We start with a minibinder of 64 residues, folded into two helices and set against a bacterial SCP2 domain-containing protein. Helix 1 makes most of the interface, running along a largely hydrophobic surface of the target, while helix 2 rests beside it, mainly against the target's helices.

The target sequence: MPVQFLSDEWVEGVKQRLNASESFRKNAGTAKAKLQQVITGGPDGERRYWIKIEDGQIDMGPGDIEQPDATITQDYETAAGMARSEVSPVSAFMTGKLKVNGSMMLLMQLQGAIAELPRAMEEMDIDY

The starting binder: MTKKERKELITLLWSMVRTVIAITALLAKELYKRGEITKEEFEKIMKSVRASEEAADRVMRKVK

Predicted complex (target, then binder):
């Protein structure tokens, strides 16, 4: 049966696939990274989510992670527009709508690892 | 999960993916301008950025 996109089952399936992936481990390298996201002004107020990459493994969940290496902050309208490719993330960053506090170099280092997420999903039977 | 909760989670996760890709592109351009990476290194990074954006777009086209 297909897995519902972004369900708990989807999250576990994605984590399992990435954590077993040689390509993900290669791209993650020896990185130890804690990434915090904050989205303000949404339908249910502020939403917080985190991603951790360490020892070639990924973990993620709602709420806060202690001592994040970088925090990404934006309002819901900007985030939703970016997710749908209706708002340029570069433009949002240059105009202050998308804020990154902390290590931007770490984000660049992690790009290859985080880009594995869409690719892992292509291997799953997902109900979007 | 409700439709509302799914939309908010999509927004959270994919905006983060978009942000990482965009910051990578911006930093690569700045490093190249400053002579800190070669043209070959810059082009390799930008190829990866474009592939990542295409993969992210494929997922979002499937979202109902």
């Amino acid at each position: 049966m297909p897995v519902q996109f972004l369900s708990d089952e989807w999250v576990e399936g994605v984590k399992q696939r990435l954590n077993a992936s040689e390509s993900f481990r290669k791209n993650a390298g020896t990185a130890k990274a804690k990434l915090q996201q904050v989205i303000t002004g949404g339908p249910d107020g502020e939403r917080r989510y985190w991603i951790k990459i360490e020892d070639g493994q990924i973990d993620m969940g709602p709420g806060d992670i202690e001592q994040p290496d970088a925090t990404i902050t934006q309002d819901y309208e900007t985030a939703a527009g970016m997710a749908r490719s209706e708002v340029s993330p570069v433009s949002a960053f240059m105009t202050g709508k998308l804020k990154v506090n902390g290590s931007m170099m770490l984000l660049m280092q992690l790009q290859g690892a985080i880009a594995e997420l869409p690719r892992a999903m292509e291997e799953m039977d997902i109900d979007y | 999960m409700t439709k509302k909760e799914r939309k908010e989670l999509i927004t959270l996760l994919w905006s983060m993916v978009r942000t990482v890709i965009a910051i990578t592109a911006l930093l690569a351009k700045e490093l190249y301008k400053r002579g800190e990476i070669t043209k070959e290194e810059f082009e390799k990074i930008m190829k990866s950025v474009r592939a990542s954006e295409e993969a992210a777009d494929r997922v979002m086209r499937k979202v109902k």

Every structure and every effect on binding here comes from computation, not from measurement. Each mutant is compared with the parent, meaning the best design so far.

We begin with I10V, D57A and K62M, which together underperform in silico. In the parent, binder I10 lies against target F5 and L6, D57 hydrogen-bonds to target S85, and K62 leans on target Y128. The mutant cannot be placed reliably, so we cannot tell which contact matters, and the parent stays.

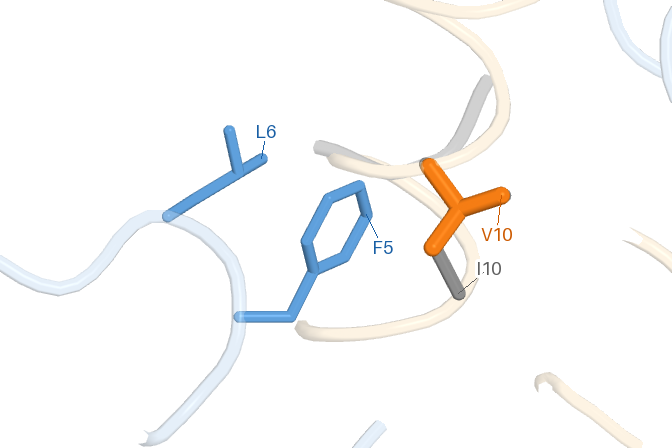
I10V beside target F5 and L6, with the old side chain gray, the new one orange and target residues blue. Here and below, any dashes link polar atoms that lie close in one sampled model; the text goes by what most predictions agree on, which may be fewer bonds.

Next come R6L, M16L and T24Y, and predicted affinity falls. Binder position 6 gives up its hydrogen bond to the backbone of target Y128 and touches target L6 instead. Leucine at 16 reaches target I114 but loses L35, while tyrosine at 24 keeps the threonine's partners. The lost hydrogen bond may contribute, but no edit is isolated.

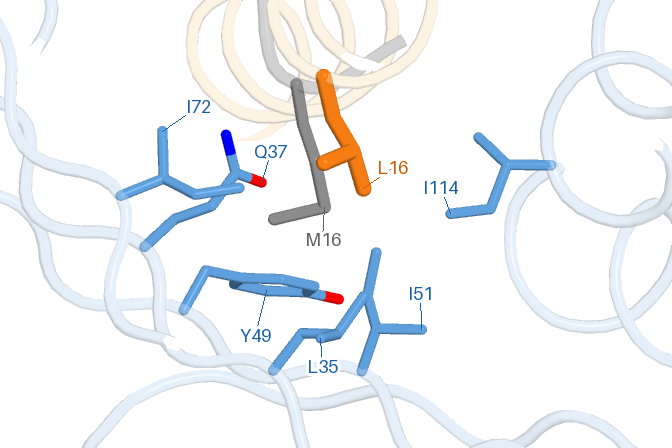
M16L among target L35, Q37, I51 and I114.

The pair T24N and K62V is predicted to destabilize the complex severely. The parent's T24 sits against target M108 and Q111, and its K62 against target Y128. Asparagine may be too polar beside that methionine, although without a dependable model of the mutant this is conjecture.

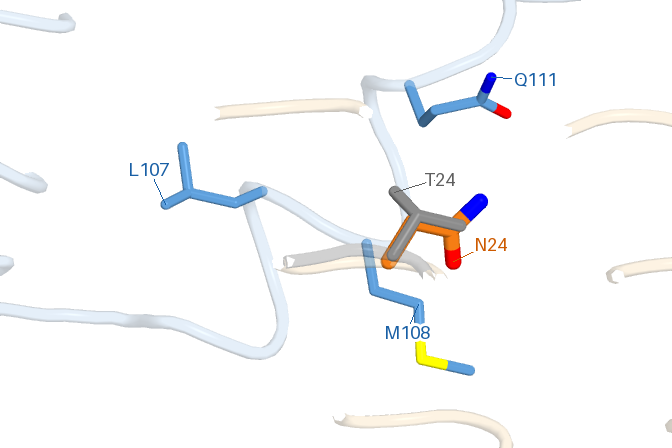
T24N near target L107, M108 and Q111.

With A28R and A56R, predicted affinity falls. The binder's alanines only graze target M108 and P118, respectively, and the mutant's placement is uncertain. Long, charged side chains may be hard to accommodate beside these nonpolar residues.

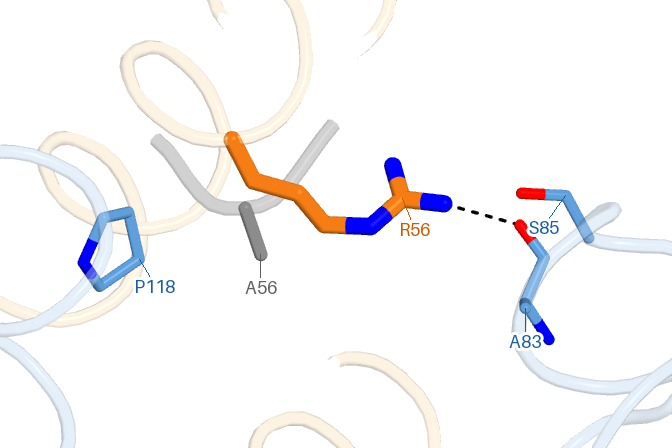
A56R with target A83, S85 and P118.

The mutant carrying L13K and K64R underperforms in silico. In the parent, L13 meets target W10, while K64 forms a salt bridge with target D127 and a backbone hydrogen bond with target Y128. No trustworthy pose emerges, but a charge in place of a hydrophobic contact is a plausible cost.

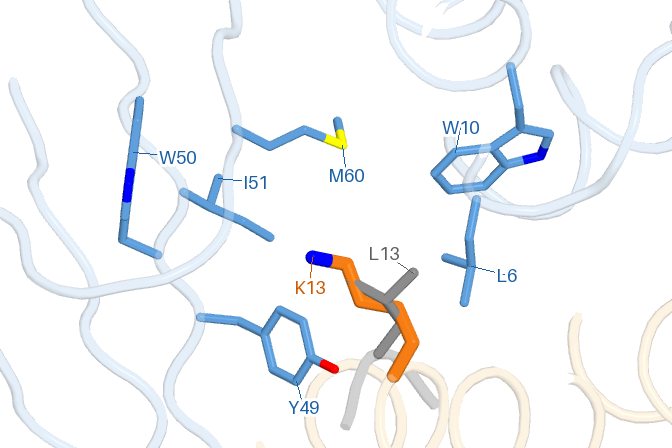
L13K among target L6, W10, Y49 and I51.

Now take M16F and I21N, still on the starting design: predicted affinity rises sharply. Phenylalanine keeps the methionine's contacts with L35, Q37 and I51 on the target's strands, and extends to target I72 and I114. Asparagine hydrogen-bonds to target Q111, which isoleucine only brushed. The ring probably fills a hydrophobic space more completely while the amide finds a polar partner, though we cannot divide the credit. This mutant becomes the parent.

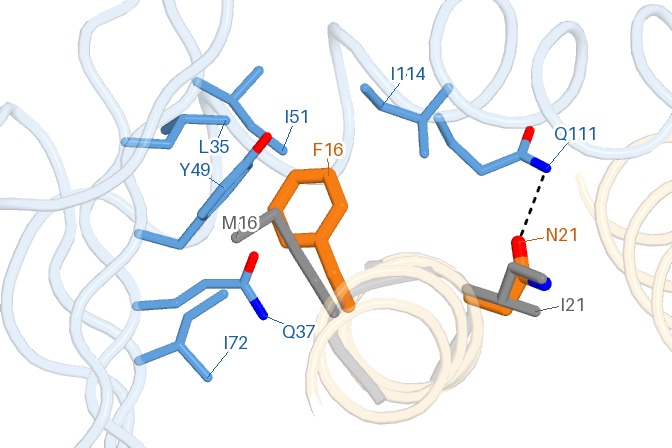
M16F and I21N with target L35, Q37, I51, I72, Q111 and I114.

E5K with E8M leaves predicted affinity essentially unchanged. Binder position 5 has little contact before or after. Methionine at 8 loses the salt bridge to target R47, but escapes the like charge of target D44 and reaches target Y76. These effects may cancel, and neither edit is kept.

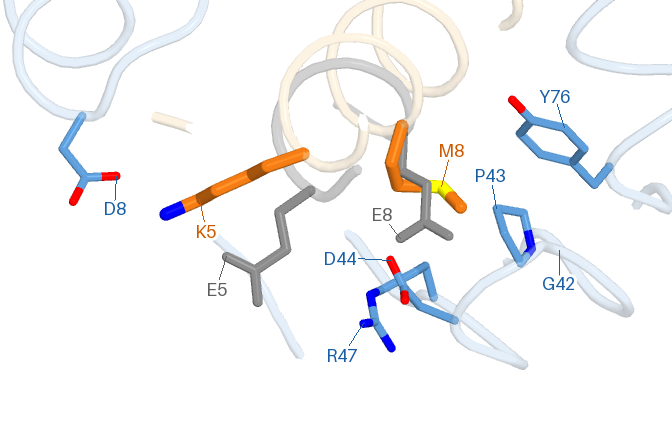
E8M and E5K near target P43, D44, R47 and Y76.

A51E alone performs on a par with the parent in silico. Neither side chain at this helix 2 position engages the target consistently, and the alanine stays.

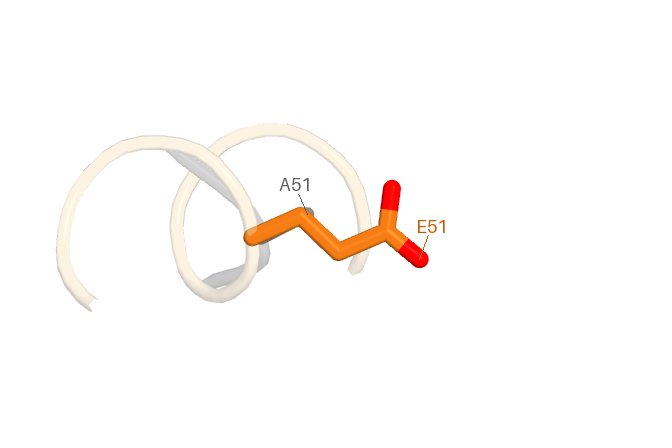
A51E, with no target residue close enough to be drawn.

Combine I10L, R18M and T24K, and predicted affinity falls steeply. Binder R18 hydrogen-bonds to target S85 and to the backbone of target M82 and A83; methionine offers only nonpolar contact with target M82 and P89. Leucine at 10 exchanges target L6 for Y128, and lysine at 24 adds a hydrogen bond to the backbone of target M108. Losing the arginine's network is a likely cost, though it is not tested alone.

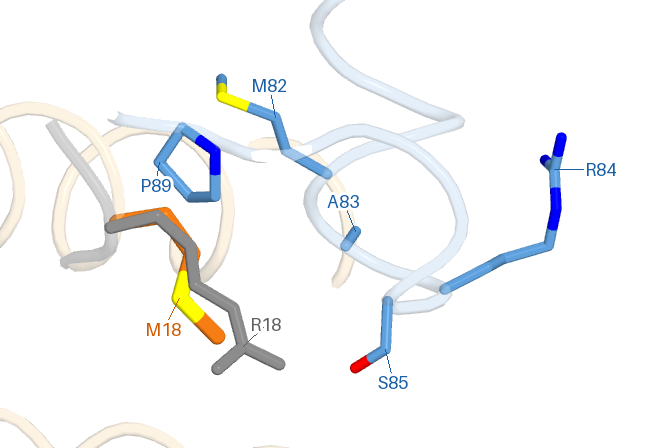
R18M beside target M82, A83, S85 and P89.

On helix 2, S48Q and V59M are predicted to destabilize the complex. Glutamine still hydrogen-bonds to target Q111, but the bond from the binder backbone there disappears. Methionine at 59 keeps target M121 while leaving P118 for E122 and Y128. The shorter originals may let this helix seat more closely, and they remain.

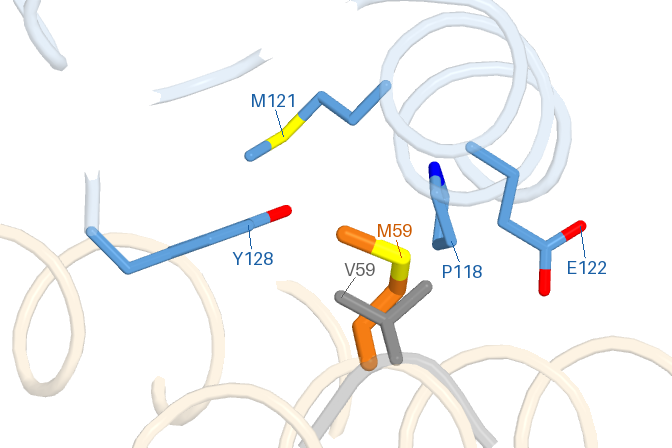
V59M among target P118, M121, E122 and Y128.

The single edit E8D outperforms the parent in silico. Aspartate keeps the salt bridge to target R47 and remains near target D44, but no longer rests against target P43 or R47. Elsewhere, binder M1 settles against target Y49, G61 and P62. The local contacts do not explain the gain, which may involve that shift at the binder's N-terminus. We carry E8D forward.

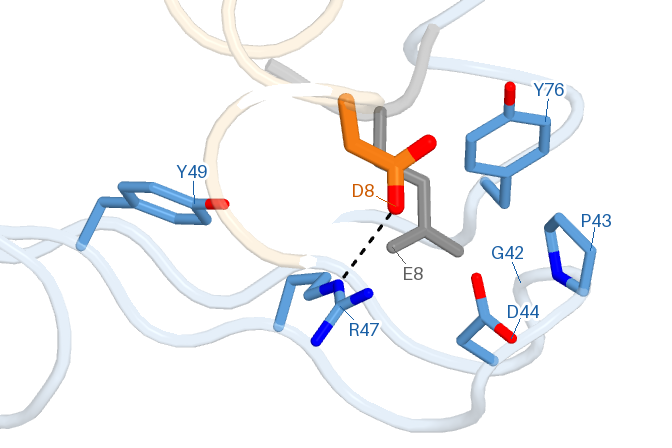
E8D near target P43, D44 and R47.

From this parent, D8I with A51E underperforms in silico. Isoleucine lies against target P43, D44 and R47 without the salt bridge, while glutamate at 51 now pairs with target R119. Binder M1 also leaves its recent partners. The new ion pair may not make up for these losses, and we keep the parent.

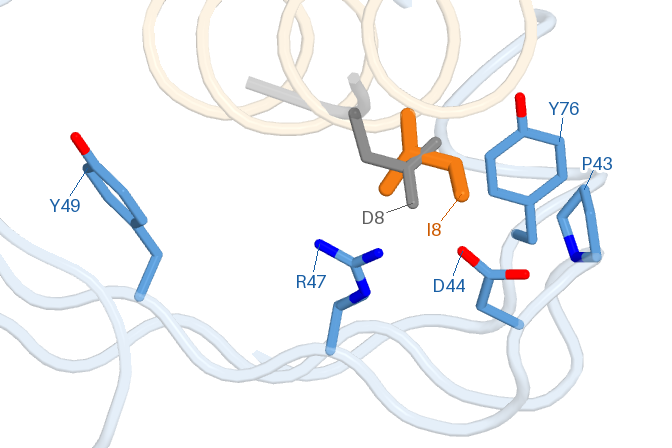
D8I beside target P43, D44 and R47.

K64R makes no appreciable difference to predicted affinity. Arginine lies along target R84 and hydrogen-bonds to its backbone, where lysine made only glancing contact. A bond from a mobile chain end may be worth little, and the edit is set aside.

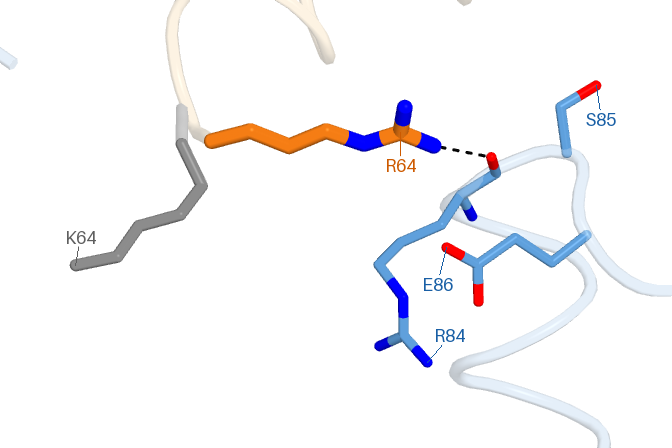
K64R with target R84, S85 and E86.

R6Y and S52M together are predicted to destabilize the complex. In this parent, binder R6 hydrogen-bonds to the backbone of target L6 and forms a salt bridge with the target's own D8. Tyrosine gives these up for contact with target Y128. Methionine at 52 spreads from target A115 to Q111 and I114, so the mutant is rejected despite broader contact there.

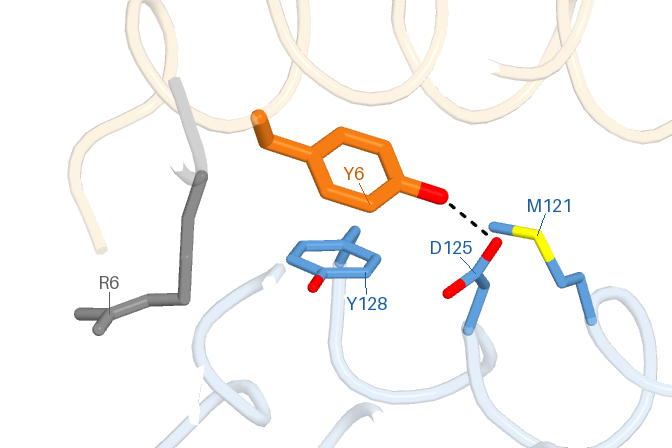
R6Y near target M121, D125 and Y128, with the old binder laid onto the new pose.

With D8I, W14M and A56V, predicted affinity rises. Isoleucine touches target P43, shedding both the salt bridge to target R47 and the repulsion from target D44. Methionine at 14 keeps target L117, P118 and M121 but releases A83, and valine at 56 stays against target P118. Nearby, binder S15 gains a hydrogen bond to the backbone of target A79. Perhaps a slimmer residue at 14 and a fuller one at 56 fit better together around the proline. D8I also appeared in a mutant that underperformed, so the credit belongs to the combination, which becomes the parent.

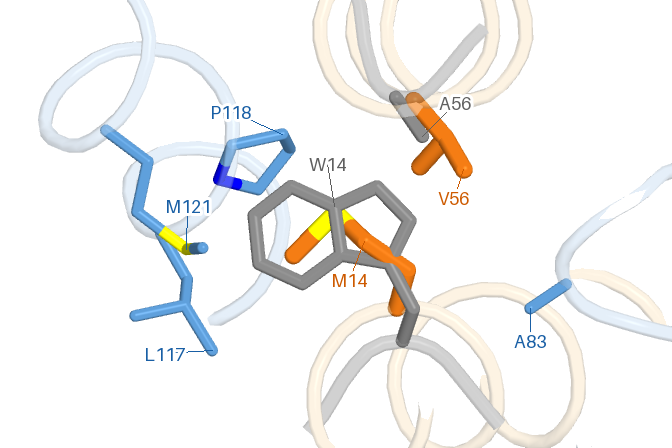
W14M and A56V among target A83, L117, P118 and M121.

The mutant with R6L, T19I and L26Y roughly matches the parent in silico. Leucine at 6 makes firmer contact with target W10, and isoleucine at 19 adds target M82 to I72 and L98. Tyrosine at 26, however, loses the leucine's hold on target V90, F93 and M94. Gains and losses may balance, and the parent stands.

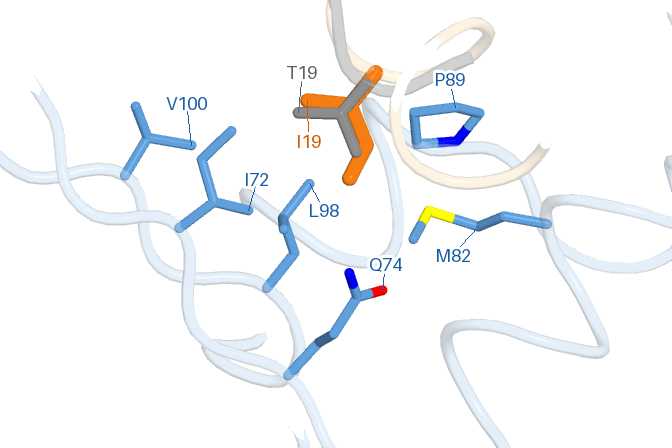
T19I among target I72, M82 and L98.

With R58H, predicted affinity holds about level. Histidine replaces the salt bridge to target E122 with a hydrogen bond to the same residue, which suggests that either polar contact serves. The arginine is retained.

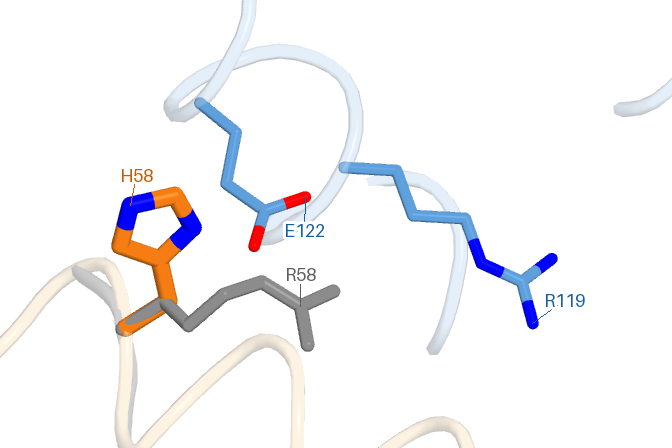
R58H beside target R119 and E122.

The best design overall therefore carries E8I, W14M, M16F, I21N and A56V relative to the start. It outperforms the starting design in silico by a wide margin, and its interface is modelled with confidence.

Its sequence: MTKKERKILITLLMSFVRTVNAITALLAKELYKRGEITKEEFEKIMKSVRASEEAVDRVMRKVK

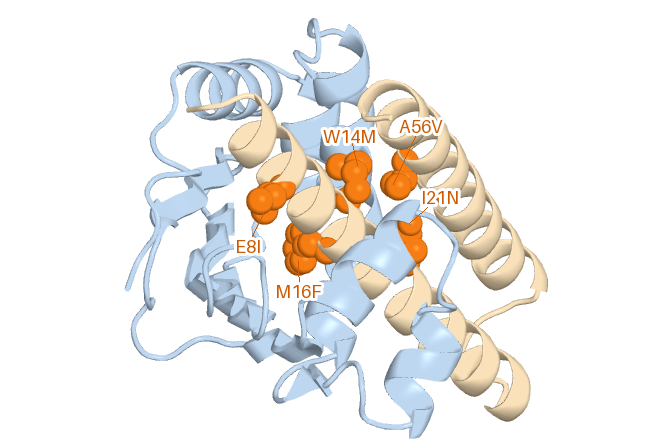
The whole final complex, target pale blue and binder pale orange, with side chains that differ from the start as orange spheres.

So what does this target want? The predictions favor a long hydrophobic face on helix 1. At its center, binder F16 reaches from the target's strands to target I114. Binder M14 and V17, with V56 and V59 from helix 2, surround target P118 with moderately sized nonpolar side chains. Further along, binder I23, L26 and L27 cover the patch around target F93, M104 and M108.

They also favor well-placed hydrogen bonds: arginine at 18 for target S85 and the neighboring backbone, and asparagine at 21 with serine at 48 for target Q111. Binder positions 58 and 64 tolerate the polar alternatives tried, while the preference at 8 appears to depend on accompanying edits.

The predictions argue against charge at binder positions 13, 28 and 56, longer side chains at 48, 52 and 59, and removing the arginine at 18. Threonine is the safest choice at 24, since every mutant that replaces it underperforms in silico. Most of these preferences come from combined edits, so they are firmer for the combinations than for any single residue.